# Fitting a nanobody to a Lactococcus DUF4649 protein

How does a binder grip a surface where oily side chains lie among carboxylates? Covering the oily groups sheds water, but burying a charge without a partner is costly. This site, on a DUF4649 family protein from Lactococcus, poses that problem to a nanobody.

Target sequence, possibly a single domain: MLKLKIRMTNGGTYDDEFENVSEFVSLMLDDFPPMDDADEILDVEIDGEKYEFSGTANELYYELVNKK

Starting nanobody: QVQLQESGGGLVQAGGSLRLSCATSTHISERWIMAWFRQAPGKEREFVAVLILIEDSTDYANSVKNRFTISRDNAKNTVYLQMNSLKPEDTAVYYCAAGRYGDLTDYYGGDYNWGQGTQVTVSS

Every structure and binding effect here is computed; none is measured. Numbering runs sequentially along each chain, without an antibody scheme. Each trial alters the running best, initially the starting nanobody, and is judged against it.

## Trial 1: Glu30→Lys

Problem: The binder's Glu30, in CDR1, rests against target Tyr14. What does reversing its charge do?

Solution: The variant is expected to be a stronger binder and becomes the running best. Lys30 keeps Tyr14, leans on target Asp16 and hydrogen-bonds to it through its own backbone. A positive side chain probably suits this acidic strand better.

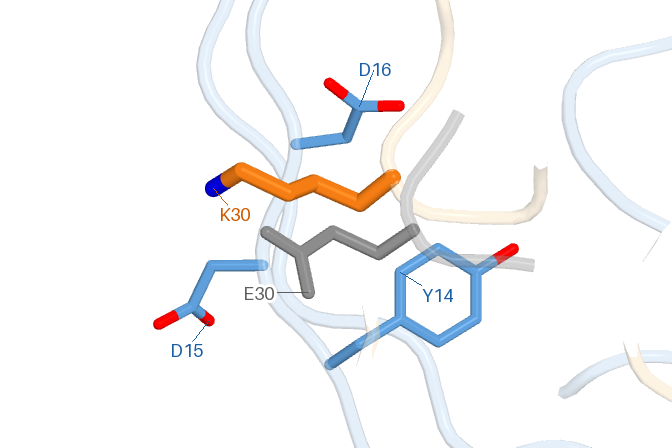
Glu30→Lys beside target Tyr14, Asp15 and Asp16, with the old side chain gray, the new orange and target residues blue. Each close-up shows one of several predicted models, with close polar atoms joined by dashes; the text goes by what most predictions agree on, which may be fewer bonds.

## Trial 2: Ala98→Leu

Problem: In CDR3, the binder's Ala98 touches target Phe32. How does a larger hydrophobe fare?

Solution: It scores below the running best. Leu98 still meets Phe32, but binder Arg100 loses contact with target Pro33, suggesting that the bulk displaces the loop.

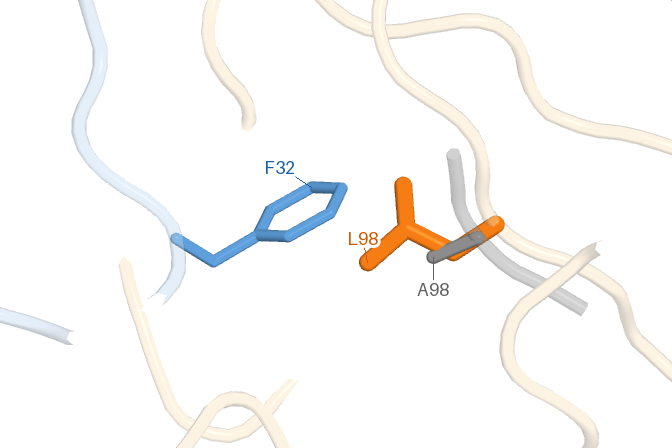
Ala98→Leu beside target Phe32.

## Trial 3: Ile54→Asn

Problem: The binder's Ile54, in CDR2, covers target Met8 and Tyr14. What happens with an amide here?

Solution: The swap is predicted to weaken binding greatly. Asn54 retains only Tyr14, and binder Arg100 slips off target Pro33. A polar group is probably a poor cover for methionine.

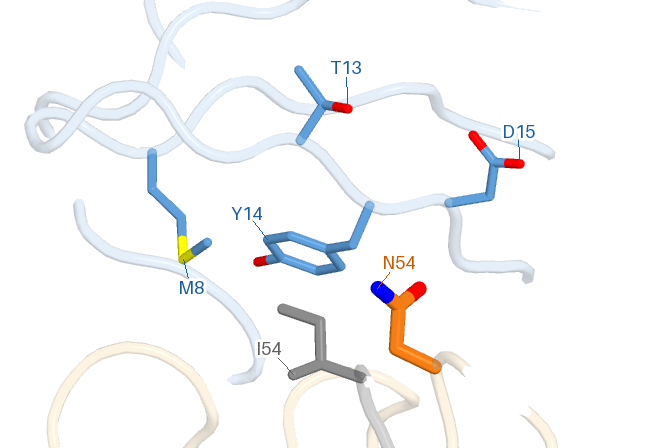
Ile54→Asn near target Met8 and Tyr14.

## Trial 4: Gly99→Thr

Problem: The binder's Gly99, in CDR3, only grazes target Phe32. Does adding a side chain matter?

Solution: Threonine is predicted to be tolerated, without gain, so glycine stays. Thr99 hardly reaches Phe32 either, and binder His27 loses contact with target Phe18 at no evident cost.

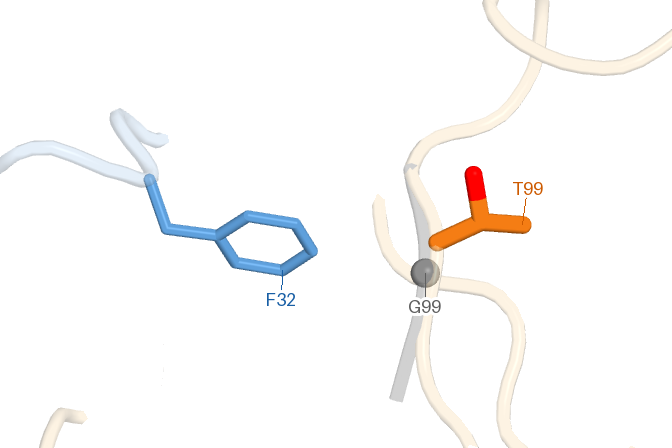
Gly99→Thr near target Phe32.

## Trial 5: Ser29→Asp

Problem: In CDR1, the binder's Ser29 lies against target Pro34, hydrogen-bonding to its backbone and to target Asp16. What does a carboxylate do here?

Solution: This is a poorer predicted binder. Asp29 still touches Pro34 but loses both hydrogen bonds and sits near Asp16, where repulsion is likely. Binder Lys30 gains a bond to the backbone of target Asp15, while binder His27 and Ala98 lose their contacts with target phenylalanines.

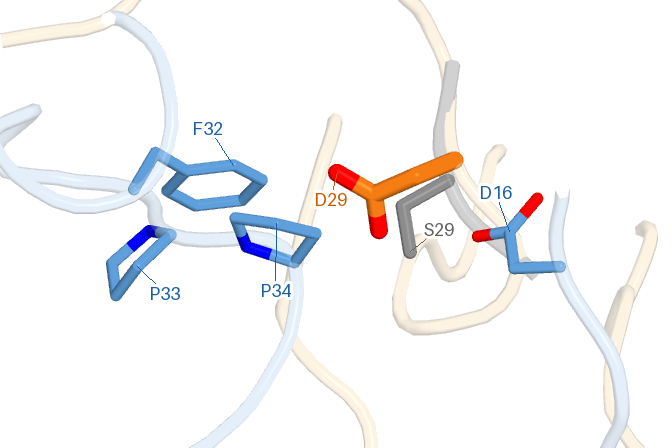
Ser29→Asp near target Asp16 and Pro34.

## Trial 6: Ala98→Lys and Arg100→Asn

Problem: Both binder residues touch target Phe32. Arg100 also contacts target Pro33, bonds to its backbone and forms a salt bridge with target Asp36. What if the positive charge moves along CDR3?

Solution: The pair scores far below the running best, and no reliable bound arrangement emerges. Crowding at 98 or losing the arginine could be responsible; this trial cannot separate them.

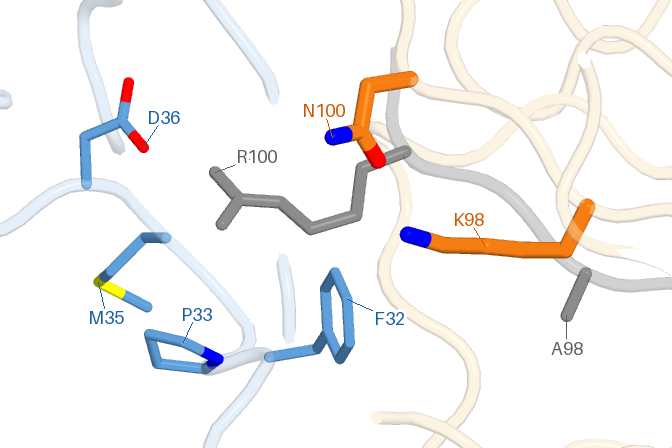
Ala98→Lys and Arg100→Asn near target Phe32, Pro33 and Asp36.

## Trial 7: Arg100→Thr

Problem: The binder's Arg100 spans target Phe32, Pro33 and Asp36. What follows from changing it alone?

Solution: Threonine is predicted to be severely damaging, leaving the binder's placement uncertain. Like asparagine, it lacks the length and charge that probably let arginine serve both the rings and the carboxylate.

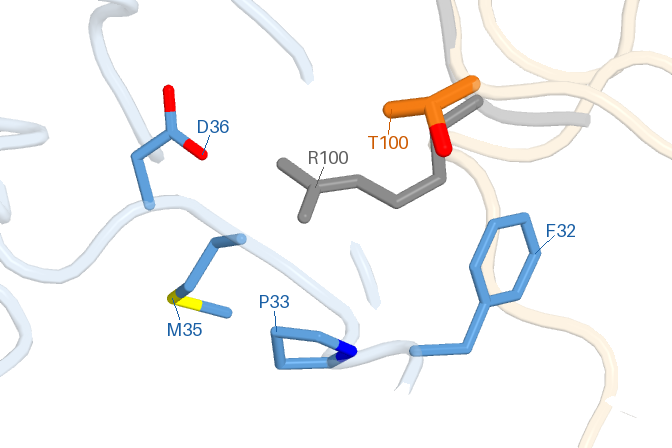
Arg100→Thr near target Phe32, Pro33 and Asp36.

## Trial 8: Trp32→Tyr

Problem: The binder's Trp32, in CDR1, sits against the target's Phe32. How does another aromatic compare?

Solution: It scores about level with the running best, which keeps tryptophan. Tyr32 preserves the contact and adds a hydrogen bond to the phenylalanine's backbone. Either ring appears sufficient.

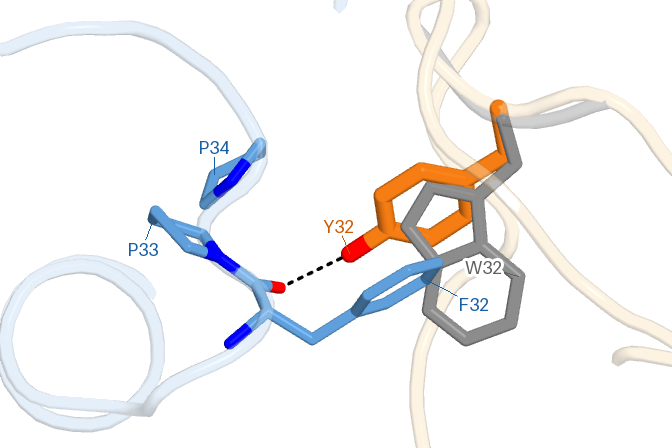
Trp32→Tyr beside target Phe32.

## Trial 9: Arg31→Ser

Problem: In CDR1, the binder's Arg31 lies along target Met8, Tyr14 and Pro34 and forms salt bridges with target Asp36 and Asp39. What does a small hydroxyl do instead?

Solution: The variant is expected to be a much weaker binder, with no trustworthy model of the complex. Serine presumably can neither cover that hydrophobic surface nor balance the aspartates.

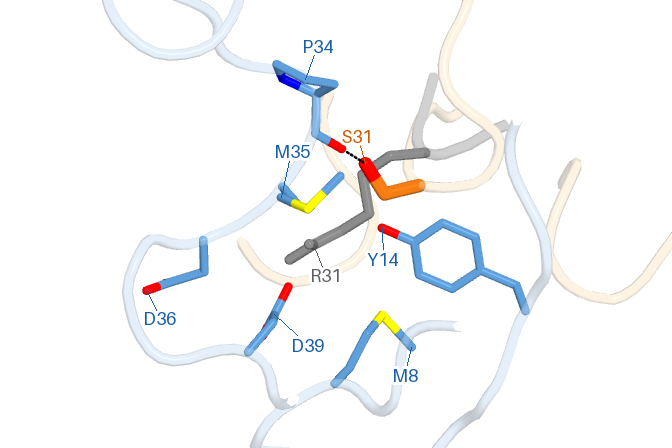
Arg31→Ser near target Met8, Tyr14, Asp36 and Asp39.

## Trial 10: His27→Asn and Gly102→Asn

Problem: The binder's His27, in CDR1, touches target Phe18 and Leu27 and hydrogen-bonds to target Asp16 and the Glu17 backbone. Its Gly102, in CDR3, has no lasting contact. How do two amides fare?

Solution: Together they are predicted to be advantageous, and both carry forward. Asn27 trades the histidine's contacts for a hydrogen bond to target Glu23, while Asn102 bonds to target Asn10. Binder Lys76, in the framework, reaches the Glu17 backbone, and binder Ser29 releases Asp16. Neither swap can be credited alone.

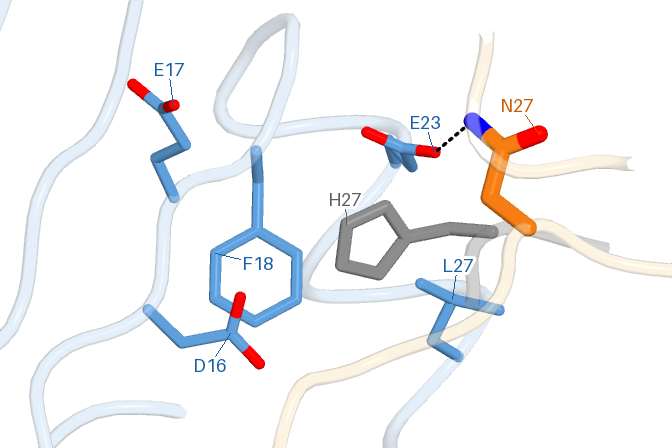
His27→Asn near target Asp16, Phe18, Glu23 and Leu27.

## Trial 11: Ser29→Trp and Gly99→Ala

Problem: The binder's Ser29 now touches only target Pro34, and its Gly99 skims target Phe32. What if both grow?

Solution: The result is a far poorer predicted binder. Trp29 adds contacts with target Phe18 and Leu27, while Ala99 has no steady partner. Binder Asn27, Lys30 and Arg31 lose their links to target Glu23, Asp16 and Pro34, respectively. The indole may push CDR1 out of place, though alanine could share the blame.

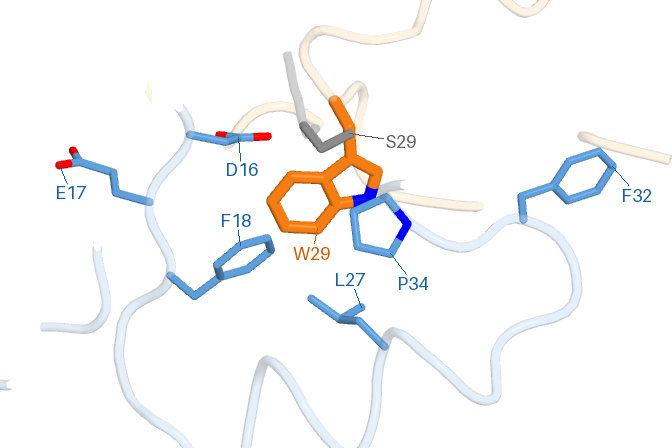
Ser29→Trp near target Phe18, Leu27 and Pro34.

## Trial 12: Asn102→Asp

Problem: The binder's Asn102 hydrogen-bonds to target Asn10. What about an acid of the same shape?

Solution: Aspartate is predicted to weaken binding sharply. The bond disappears and Asp102 lies close to target Asp36. Repulsion probably outweighs a new hydrogen bond from binder Arg31 to target Tyr14.

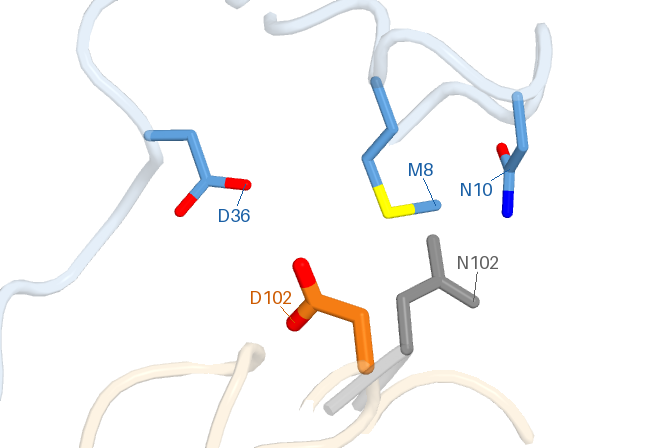
Asn102→Asp near target Asn10 and Asp36.

## Trial 13: Gly99→Gln

Problem: The binder's Gly99 remains just within reach of target Phe32. How does a long polar side chain do?

Solution: Glutamine scores below glycine and is dropped. It scarcely meets Phe32, and binder Asn102 loses its bond to target Asn10, which binder Asp103 now touches. Unlike threonine, it may shift the loop unfavorably.

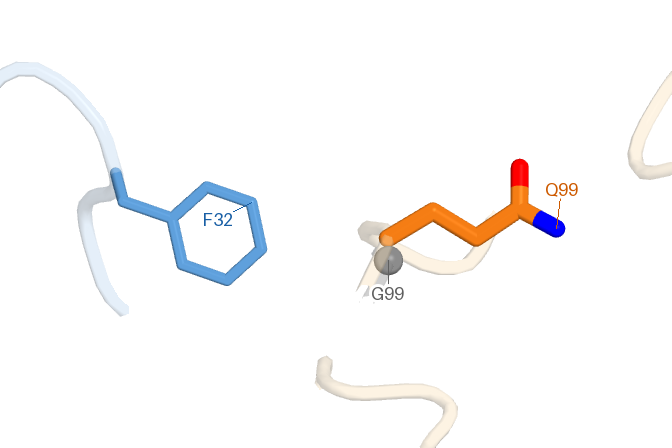
Gly99→Gln near target Phe32.

## Trial 14: Ser29→His

Problem: The binder's Ser29 still contacts target Pro34 alone. What does an imidazole bring?

Solution: This swap is predicted to strengthen binding and joins the running best. His29 fits against target Asp16, Phe18, Leu27 and Pro34 and hydrogen-bonds to Asp16 and target Glu23. Binder Asn27 adds a bond to target Glu19, and binder Lys76 exchanges its backbone bond for a salt bridge with target Glu17, although binder Gln1 and Arg31 each lose a contact. Histidine probably fills the space without aspartate's negative charge or tryptophan's bulk.

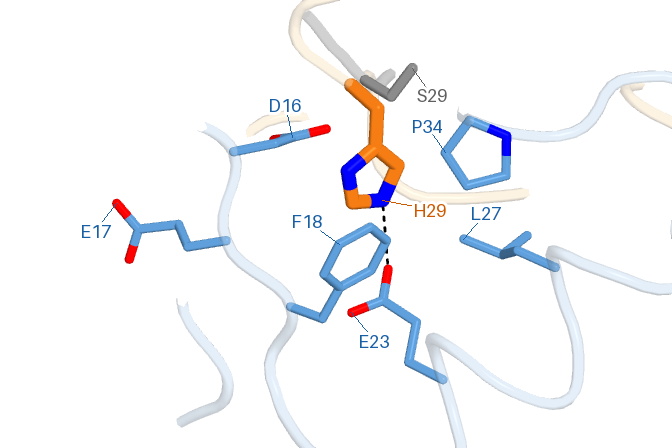
Ser29→His among target Asp16, Phe18, Glu23, Leu27 and Pro34.

## Trial 15: Arg31→Phe and Gly99→Phe

Problem: The binder's Arg31 contacts target Met8, Tyr14, Asp36 and Asp39, while its Gly99 brushes target Phe32. How do two phenyl rings compare?

Solution: They are predicted to be highly damaging, and the complex cannot be modelled with confidence. Lost salt bridges would fit the serine result at 31, but bulk at 99 may contribute.

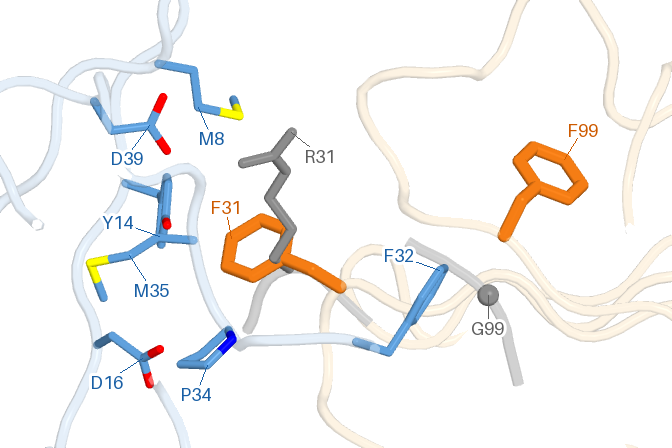
Arg31→Phe and Gly99→Phe near target Tyr14, Phe32 and Asp39.

## Trial 16: Gly99→Thr and Tyr108→Arg

Problem: In the binder's CDR3, Gly99 lightly touches target Phe32 and Tyr108 has no regular partner. What do threonine and an extra positive charge change?

Solution: The pair scores about the same as the running best and is not kept. Thr99 remains marginal, and Arg108 finds no stable contact. Charge seems to offer little without a partner nearby.

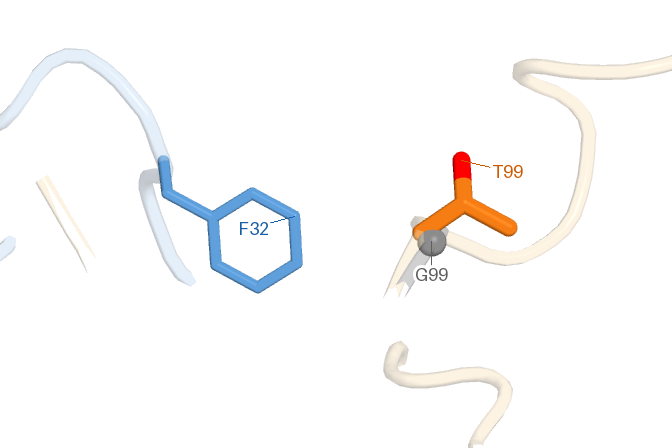
Gly99→Thr near target Phe32.

## What this target wants

The best design comes from trial 14 and carries His27→Asn, Ser29→His, Glu30→Lys and Gly102→Asn. It is a far better predicted binder than the start, with a confidently modelled interface.

Final nanobody: QVQLQESGGGLVQAGGSLRLSCATSTNIHKRWIMAWFRQAPGKEREFVAVLILIEDSTDYANSVKNRFTISRDNAKNTVYLQMNSLKPEDTAVYYCAAGRYNDLTDYYGGDYNWGQGTQVTVSS

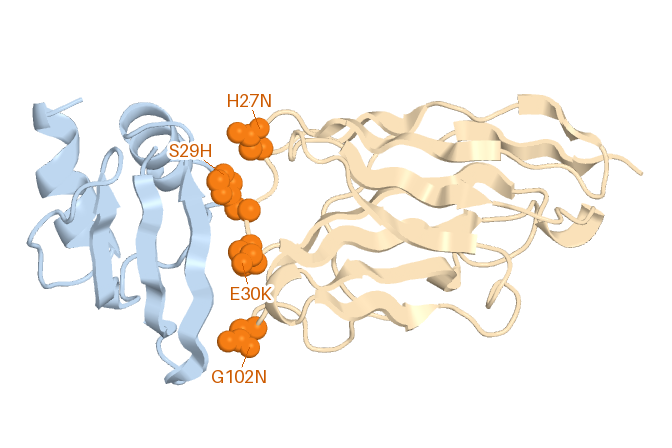
The final complex, target pale blue and binder pale orange, with side chains that differ from the start as orange spheres.

The predictions favor arginines at binder positions 31 and 100, each lying along hydrophobic surface and ending at target aspartates. They favor histidine at 29 and lysine at 30 beside target Asp16, and hydrophobic isoleucine at 54 over target Met8 and Tyr14. Around the target's Phe32, they favor an aromatic at binder position 32, alanine at 98, and glycine or threonine at 99. Asparagines at 27 and 102, supported only as a pair, supply hydrogen bonds.

They disfavor acids at binder positions 29, 30 and 102, a polar amide at 54, extra bulk at 98, glutamine at 99, and the loss of either anchoring arginine.